A phenylalanine on one of the target's helices is the landmark of this site, with aliphatic side chains beside it and lysines and a glutamate farther out. The target is the HTH-type transcriptional regulator Xre from Clostridium, possibly just one domain of it, and the binder is a nanobody.

Target sequence: MIKNNLKKLRGDLSQKTIADYVGITQQQYSNIERGDRIPSFGVALKLSHFFKKPIEEIFFTIIDNKQLSRTKRREAI

Starting nanobody: QVQLQESGGGLVQPGGSLRLSCAASGDISSFTLVGWYRQAPGHQRELVAVKLKSGLIFYTESVKGRFTISRDNARKMVYLQMNSLKPEDTAVYYCNAENLGLYGDLPGLESYWGQGTQVTVSS

This is the structural model for those sequences.
Amino acid sequence: MIKNNLKKLRGDLSQKTIADYVGITQQQYSNIERGDRIPSFGVALKLSHFFKKPIEEIFFTIIDNKQLSRTKRREAI
Amino acid sequence: QVQLQESGGGLVQPGGSLRLSCAASGDISSFTLVGWYRQAPGHQRELVAVKLKSGLIFYTESVKGRFTISRDNARKMVYLQMNSLKPEDTAVYYCNAENLGLYGDLPGLESYWGQGTQVTVSS
Repeated sequence: MIKNNLKKLRGDLSQKTIADYVGITQQQYSNIERGDRIPSFGVALKLSHFFKKPIEEIFFTIIDNKQLSRTKRREAI
Repeated sequence: QVQLQESGGGLVQPGGSLRLSCAASGDISSFTLVGWYRQAPGHQRELVAVKLKSGLIFYTESVKGRFTISRDNARKMVYLQMNSLKPEDTAVYYCNAENLGLYGDLPGLESYWGQGTQVTVSS
């Protein structure tokens, strides 16, 4: 399951402001922010540019949260 | 300088499977992403799949559930498992490795591409 922190990053900005920047509708952006839809890679990249954050700091899995709280080497290789 | 070389393309019937391989000449484990793109005649090159350094994966909608990107950093390999192939998947498939800029202030991106491998799905 992919989670995001877009609502926190957005803060006081309107959803329309972000949607206009990335070139999608406000409803499409709202669906992504709620986690109802996974963005295309192109939209994810534009969100990364807008917020000046790497994509992985915006979108993550529950496993990725555990990795962020403690550095975990990838042992499965 | 990193060189990428694809293999595993060929002719296959609809519903068949192929596994594409991409061998890198150097370490690509630090790159922001690895990916596969494809280009059919008369069309622009399109993204098929990318896998980020964090393990996060994006697929184009038309291949979701049928294609799987993976990587083996120790062997310097990137793979694309293609199942349930359709004539619409016919294209030259390119391996890609990139370093993306951060913080929206895109520095010059490093982008490396293979020469491509032909996949033909004929009914």

All structures and binding effects here are model predictions, not experimental findings. Numbering is sequential along each chain and follows no antibody scheme.

At the start, the binder's Leu33 (CDR1), Leu47 (framework), Val50 and Phe58 (both CDR2) gather around that landmark, target Phe41. Other CDR2 residues meet target Ile2, Ile55, Glu56 and Phe59, while CDR3 reaches target Lys52. Each variant is made from, and compared with, the best design so far, called the reference.

## Variant 1: positions 104 and 106

The binder bearing glycine 104 to isoleucine and leucine 106 to aspartate is predicted to stick to the target worse than the reference. In the starting CDR3, Gly104 only grazes target Ser48 and Leu106 has no lasting contact. The variant cannot be placed reliably on the target, which such sparse contacts do not explain. Neither mutation is kept.

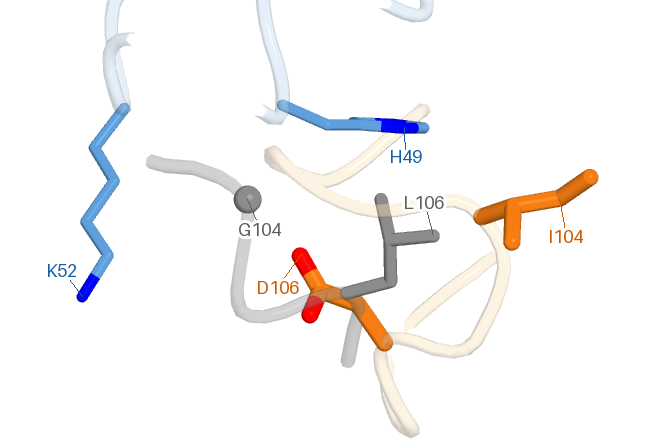
Glycine 104 to isoleucine and leucine 106 to aspartate are laid onto the reference pose, with old side chains gray, new ones orange, and target His49 and Lys52 blue. Throughout, dashed lines are the polar contacts of just the one model drawn; the text goes by what most predictions agree on, which may be fewer bonds.

## Variant 2: position 109

For the leucine 109 to lysine variant, predicted binding improves. Neither side chain at this CDR3 position touches the target consistently, so the contacts offer no explanation. Lysine may simply suit a solvent-facing spot better than leucine does. This variant becomes the reference.

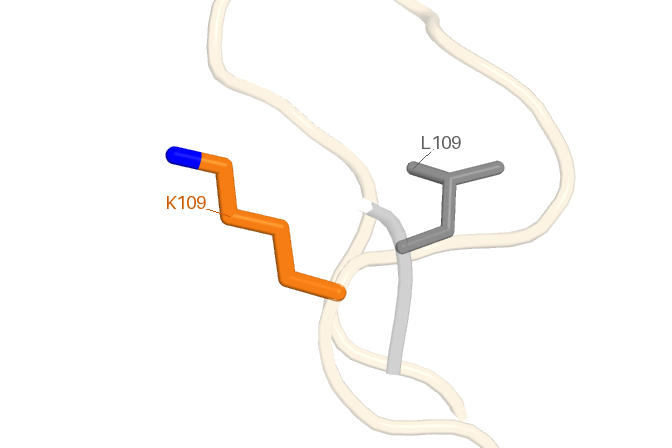
Leucine 109 to lysine is shown with no target residue near enough to draw.

## Variant 3: positions 50 and 103

The variant with valine 50 to aspartate and tyrosine 103 to methionine is one to drop, with far worse predicted binding. In the reference, Val50 rests against target Phe41, and Tyr103 lies along target Lys52 and Lys53. The variant has no dependable binding pose. Burying a carboxylate against an aromatic ring is a likely cost, although the two mutations cannot be judged separately.

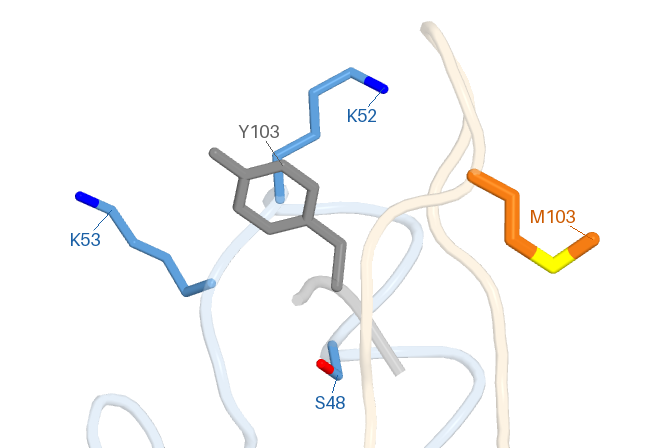
Tyrosine 103 to methionine is laid onto the reference pose beside target Ser48, Lys52 and Lys53.

## Variant 4: position 52

Binding is computed for leucine 52 to tyrosine, which hurts it badly. Leu52 in CDR2 fits against target Ile55 and Glu56, and with tyrosine there the model finds no convincing complex. The longer, rigid ring may not fit a space that suits leucine. Leu52 stays.

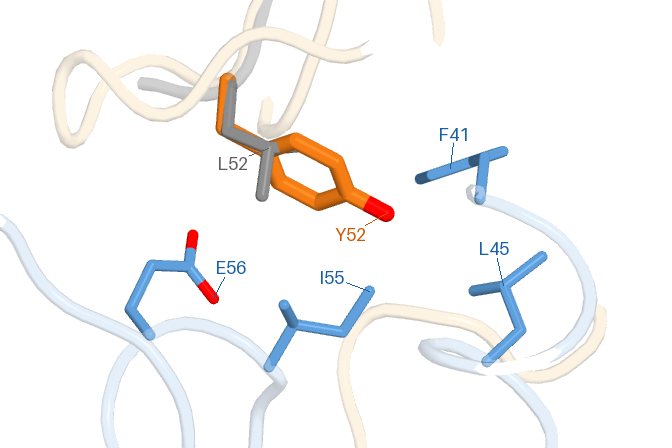
Leucine 52 to tyrosine is overlaid on the reference pose with target Phe41, Leu45, Ile55 and Glu56.

## Variant 5: positions 33 and 104

The binder bearing leucine 33 to valine and glycine 104 to serine is expected to stick about as well as the reference. Val33 still reaches target Phe41. Ser104 gives up glycine's faint contact with target Leu45 and Ser48, and the binder's Phe58 picks up target Ser40. The hydrophobic packing seems largely undisturbed, but with no gain the pair is not carried forward.

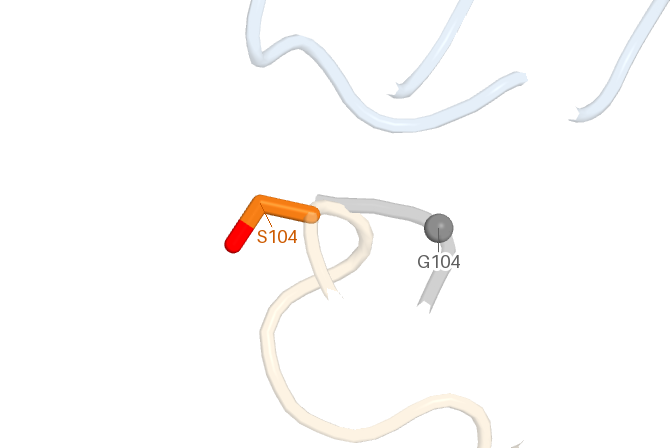
Glycine 104 to serine is shown with the reference laid onto the new pose and no target residue within drawing range.

## Variant 6: position 54

For the serine 54 to arginine variant, modelled binding strengthens. Ser54 simply leans on target Glu56, whereas Arg54 keeps that contact and adds a hydrogen bond from its backbone. The backbones of binder Gly55 and Leu56 now bond to Glu56 too, and Phe58 gains target Ser40.

A positive charge is generally welcome near glutamate, but no salt bridge appears. The benefit may instead come from the CDR2 turn settling around the acidic residue. Arg54 joins Lys109 in the reference.

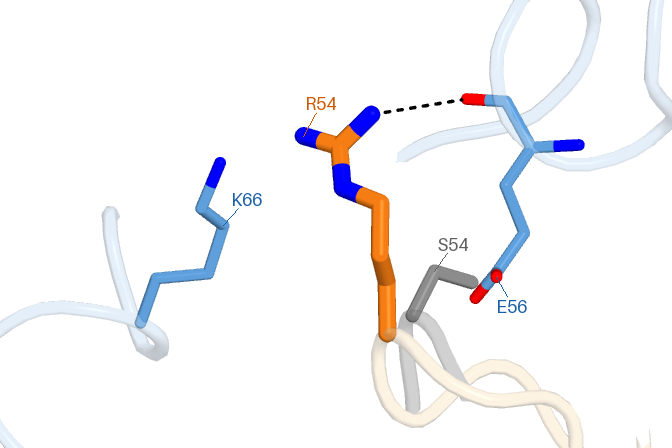
Serine 54 to arginine appears with target Glu56 and Lys66, with the earlier binder laid onto the new pose.

## Variant 7: position 58

The phenylalanine 58 to asparagine variant is dropped, as it is predicted to bind far worse. Phe58 spans a patch made of target Pro39, Ser40, Phe41, Ala44 and Ile55. A small polar amide probably cannot cover this mostly nonpolar surface, and no trustworthy pose emerges.

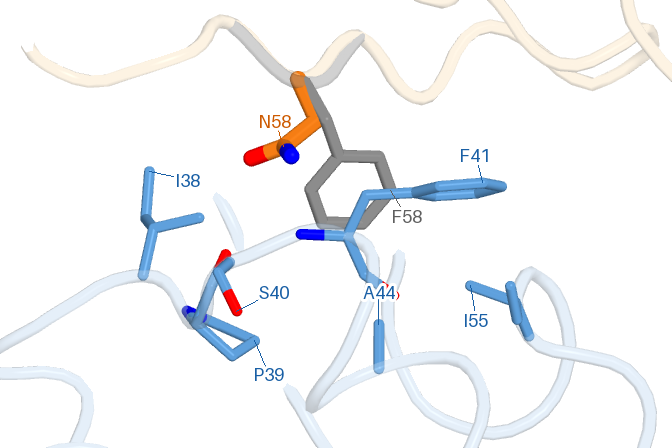
Phenylalanine 58 to asparagine is laid onto the reference pose among target Ile38, Pro39, Ser40, Phe41, Ala44 and Ile55.

## Variant 8: position 58

Binding is modelled for phenylalanine 58 to valine, which weakens it severely. The binder again has no well-defined position on the target. Since valine is nonpolar, hydrophobicity alone appears insufficient, and bridging from target Pro39 to Ile55 probably takes the breadth of a ring. The reference keeps Phe58.

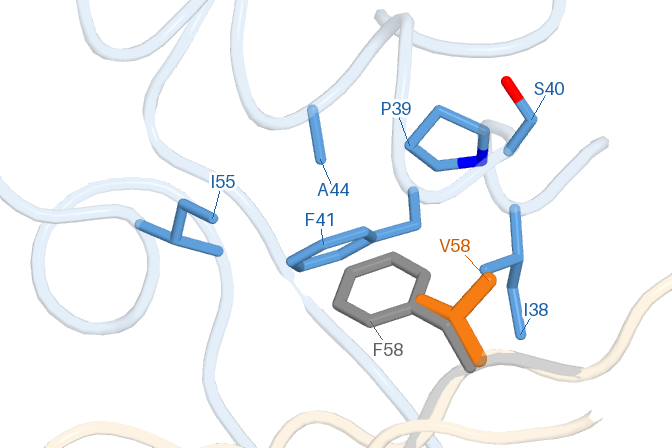
Phenylalanine 58 to valine is overlaid on the reference pose near target Pro39, Phe41, Ala44 and Ile55.

## Variant 9: position 50

The binder bearing valine 50 to arginine is predicted to hold the target far less well than the reference. A long, charged side chain replaces the compact one against target Phe41, and the model cannot settle on a complex. Together with the earlier aspartate variant, this suggests that charge of either sign is unwelcome here, though arginine's bulk may also matter. Val50 stays.

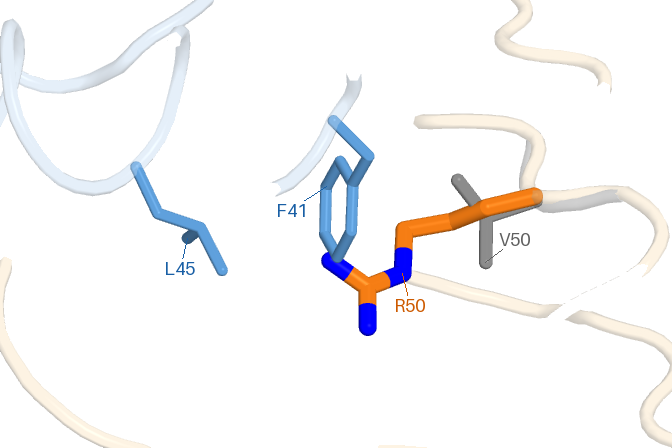
Valine 50 to arginine is laid onto the reference pose next to target Phe41 and Leu45.

## Variant 10: positions 33 and 103

For the variant with leucine 33 to alanine and tyrosine 103 to arginine, computed binding improves. Ala33 no longer stays in touch with target Phe41. Arg103 trades tyrosine's packing against target Lys52 and Lys53 for a backbone hydrogen bond to target His49. Elsewhere in CDR3, Leu100 gains target Phe41, Leu102 gains target Lys53, and the Gly101 backbone also bonds to His49.

One reading is that alanine makes room for Leu100, while arginine moves away from the like-charged lysines and lets the loop reseat. Neither mutation is tested alone, so the credit belongs to the pair, and both enter the reference.

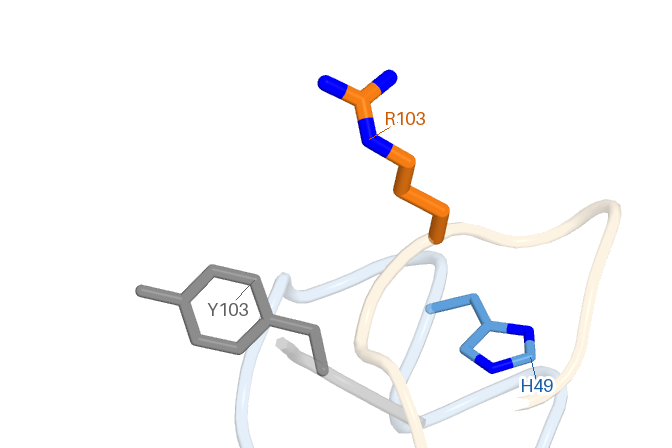
Tyrosine 103 to arginine appears beside target His49, with the earlier binder laid onto the new pose.

## Variant 11: positions 58 and 102

The variant with phenylalanine 58 to tryptophan and leucine 102 to histidine is set aside, with weaker predicted binding. Trp58 keeps target Ser40, Phe41, Ala44 and Ile55, and exchanges packing against Pro39 for a hydrogen bond to its backbone. His102 retains leucine's contacts with target Lys52, Lys53 and Pro54 and adds Ser48, while binder Arg54 reaches target Leu68.

Extra contacts evidently need not make a better interface. Tryptophan may be too large, or histidine may suit proline and the lysines' carbon chains less well than leucine does, but this variant cannot tell us which.

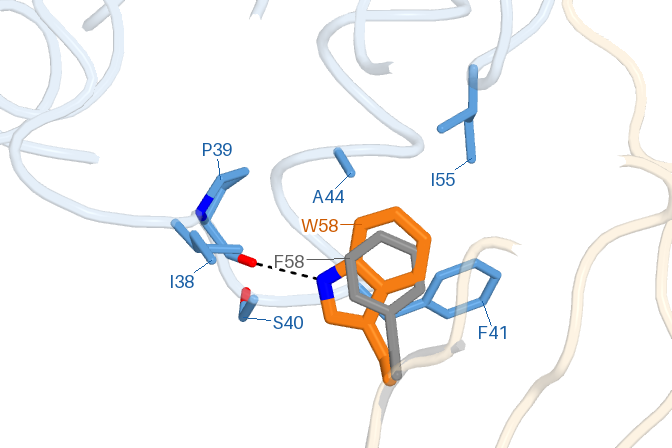
Phenylalanine 58 to tryptophan appears among target Pro39, Ser40, Phe41, Ala44 and Ile55, with the reference laid onto the new pose.

## Variant 12: position 52

Binding is computed for leucine 52 to histidine, which sharply reduces it. Leucine's fit against target Ile55 and Glu56 gives way to an uncertain pose. Histidine and tyrosine are both flat rings with polar groups, so this spot seems to prefer a flexible aliphatic side chain. The reference is unchanged.

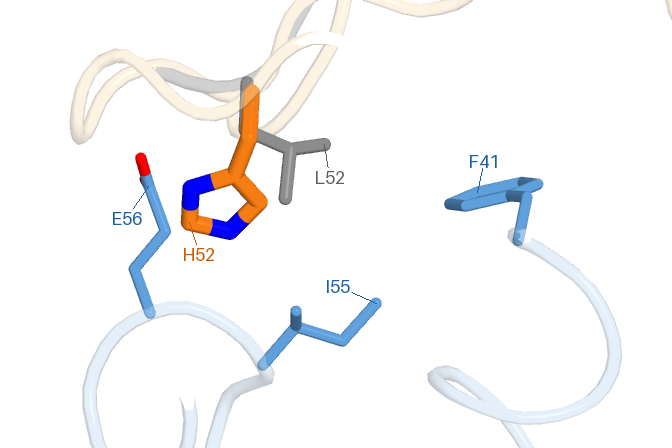
Leucine 52 to histidine is laid onto the reference pose with target Phe41, Ile55 and Glu56.

## Variant 13: position 56

The binder bearing leucine 56 to glutamine is expected to stick far worse than the reference. Leu56 lies against target Ile2, Glu56 and Phe59, and its backbone bonds to Glu56. Glutamine could in principle make the same backbone bond, yet no reliable complex results, which points to the loss of nonpolar packing. Leu56 is retained.

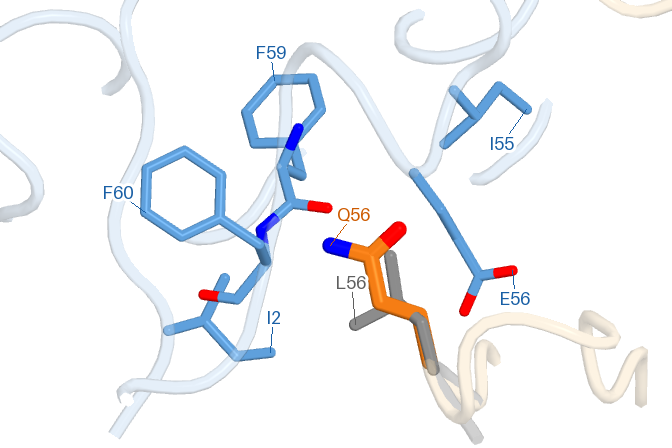
Leucine 56 to glutamine is overlaid on the reference pose with target Ile2, Ile55, Glu56, Phe59 and Phe60.

## Variant 14: positions 55 and 58

For the variant with glycine 55 to serine and phenylalanine 58 to glycine, predicted binding deteriorates greatly. Gly55 normally offers its backbone to target Glu56, and Phe58 covers the patch around target Phe41 and Ala44. The variant's pose is unresolved. Given the asparagine and valine results, losing the ring could be explanation enough, so the effect of Ser55 remains unknown. Both mutations are discarded.

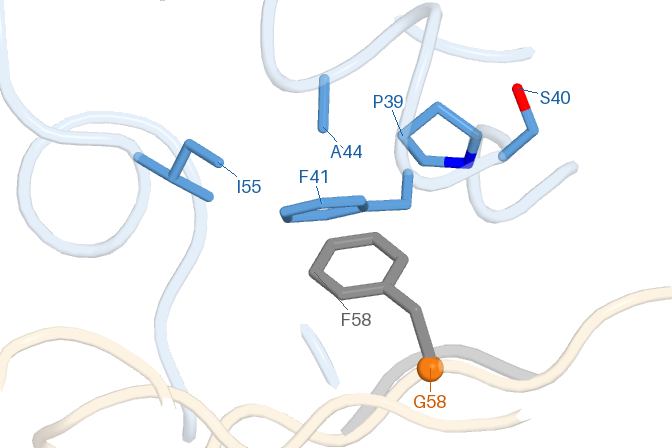
Phenylalanine 58 to glycine is laid onto the reference pose among target Pro39, Ser40, Phe41, Ala44 and Ile55.

## Variant 15: position 100

The leucine 100 to isoleucine variant is not kept, because it binds worse in the model. Both isomers contact target Phe41 and Leu45, so a change of partners does not account for the loss. Branching closer to the backbone may alter the fit or constrain CDR3.

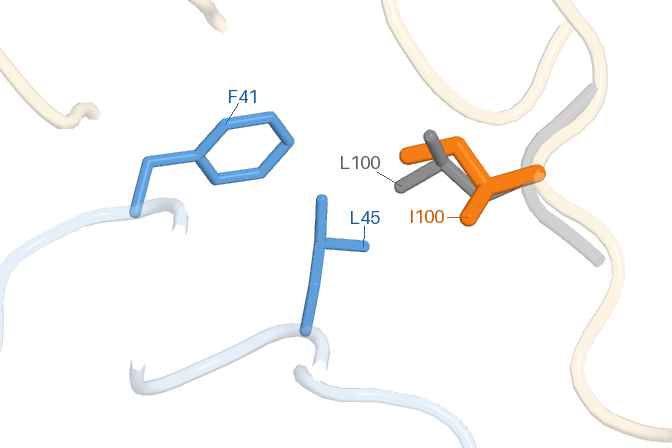
Leucine 100 to isoleucine appears with target Phe41 and Leu45, with the reference laid onto the new pose.

## Variant 16: position 54

Binding is modelled for arginine 54 to glycine, which hurts it. Gly54 keeps the backbone hydrogen bond to target Glu56 but no longer packs against it, and the binder's Lys53 loses its own backbone bond to that glutamate. In CDR3, Gly101 lets go of target His49 and Leu102 of target Lys53, although Arg103 gains target Lys52. A more flexible CDR2 turn may loosen the wider interface. Arg54 stays.

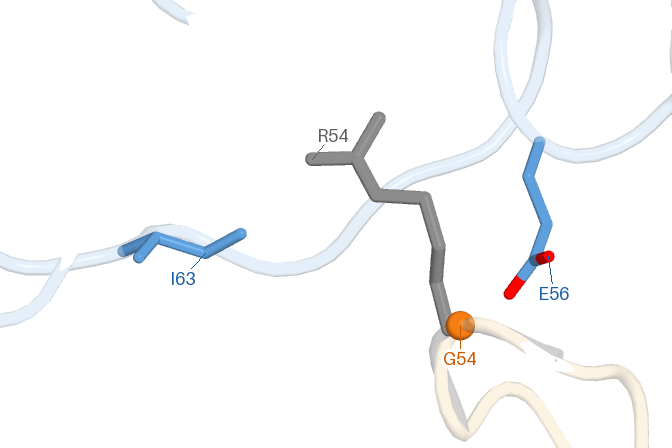
Arginine 54 to glycine is shown with target Glu56 and Ile63.

## The resulting design

The best design overall carries leucine 33 to alanine, serine 54 to arginine, tyrosine 103 to arginine and leucine 109 to lysine. It is predicted to bind far better than the starting nanobody, and its interface is modelled with confidence.

Final sequence: QVQLQESGGGLVQPGGSLRLSCAASGDISSFTAVGWYRQAPGHQRELVAVKLKRGLIFYTESVKGRFTISRDNARKMVYLQMNSLKPEDTAVYYCNAENLGLRGDLPGKESYWGQGTQVTVSS

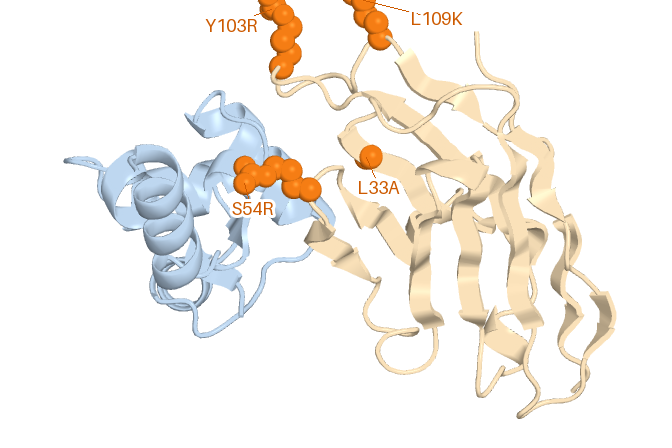
The whole final complex is shown with the target pale blue, the binder pale orange and the side chains that differ from the start as orange spheres.

## What this target wants

The predictions favor close-fitting nonpolar cover for target Phe41 and its surroundings. On the binder, that means phenylalanine at 58, compact valine at 50, and leucines at 47 and 100, although 47 is never varied. Leu52 extends the cover to target Ile55, and Leu56 to target Ile2 and Phe59.

Around this core, the favored hydrogen bonds come from the binder's backbone, with residues 53 to 56 addressing target Glu56, and 101, 103 and 104 addressing target His49. Leu102 rests on target Lys52, Lys53 and Pro54. Arginine does better than serine or glycine at 54, Ala33 and Arg103 help as a pair, and Lys109 helps without any steady contact.

The predictions argue against charge at binder position 50, polar rings at 52, a polar replacement at 56 and small side chains at 58. Even isoleucine at 100 costs predicted binding, so shape appears to matter along with hydrophobicity.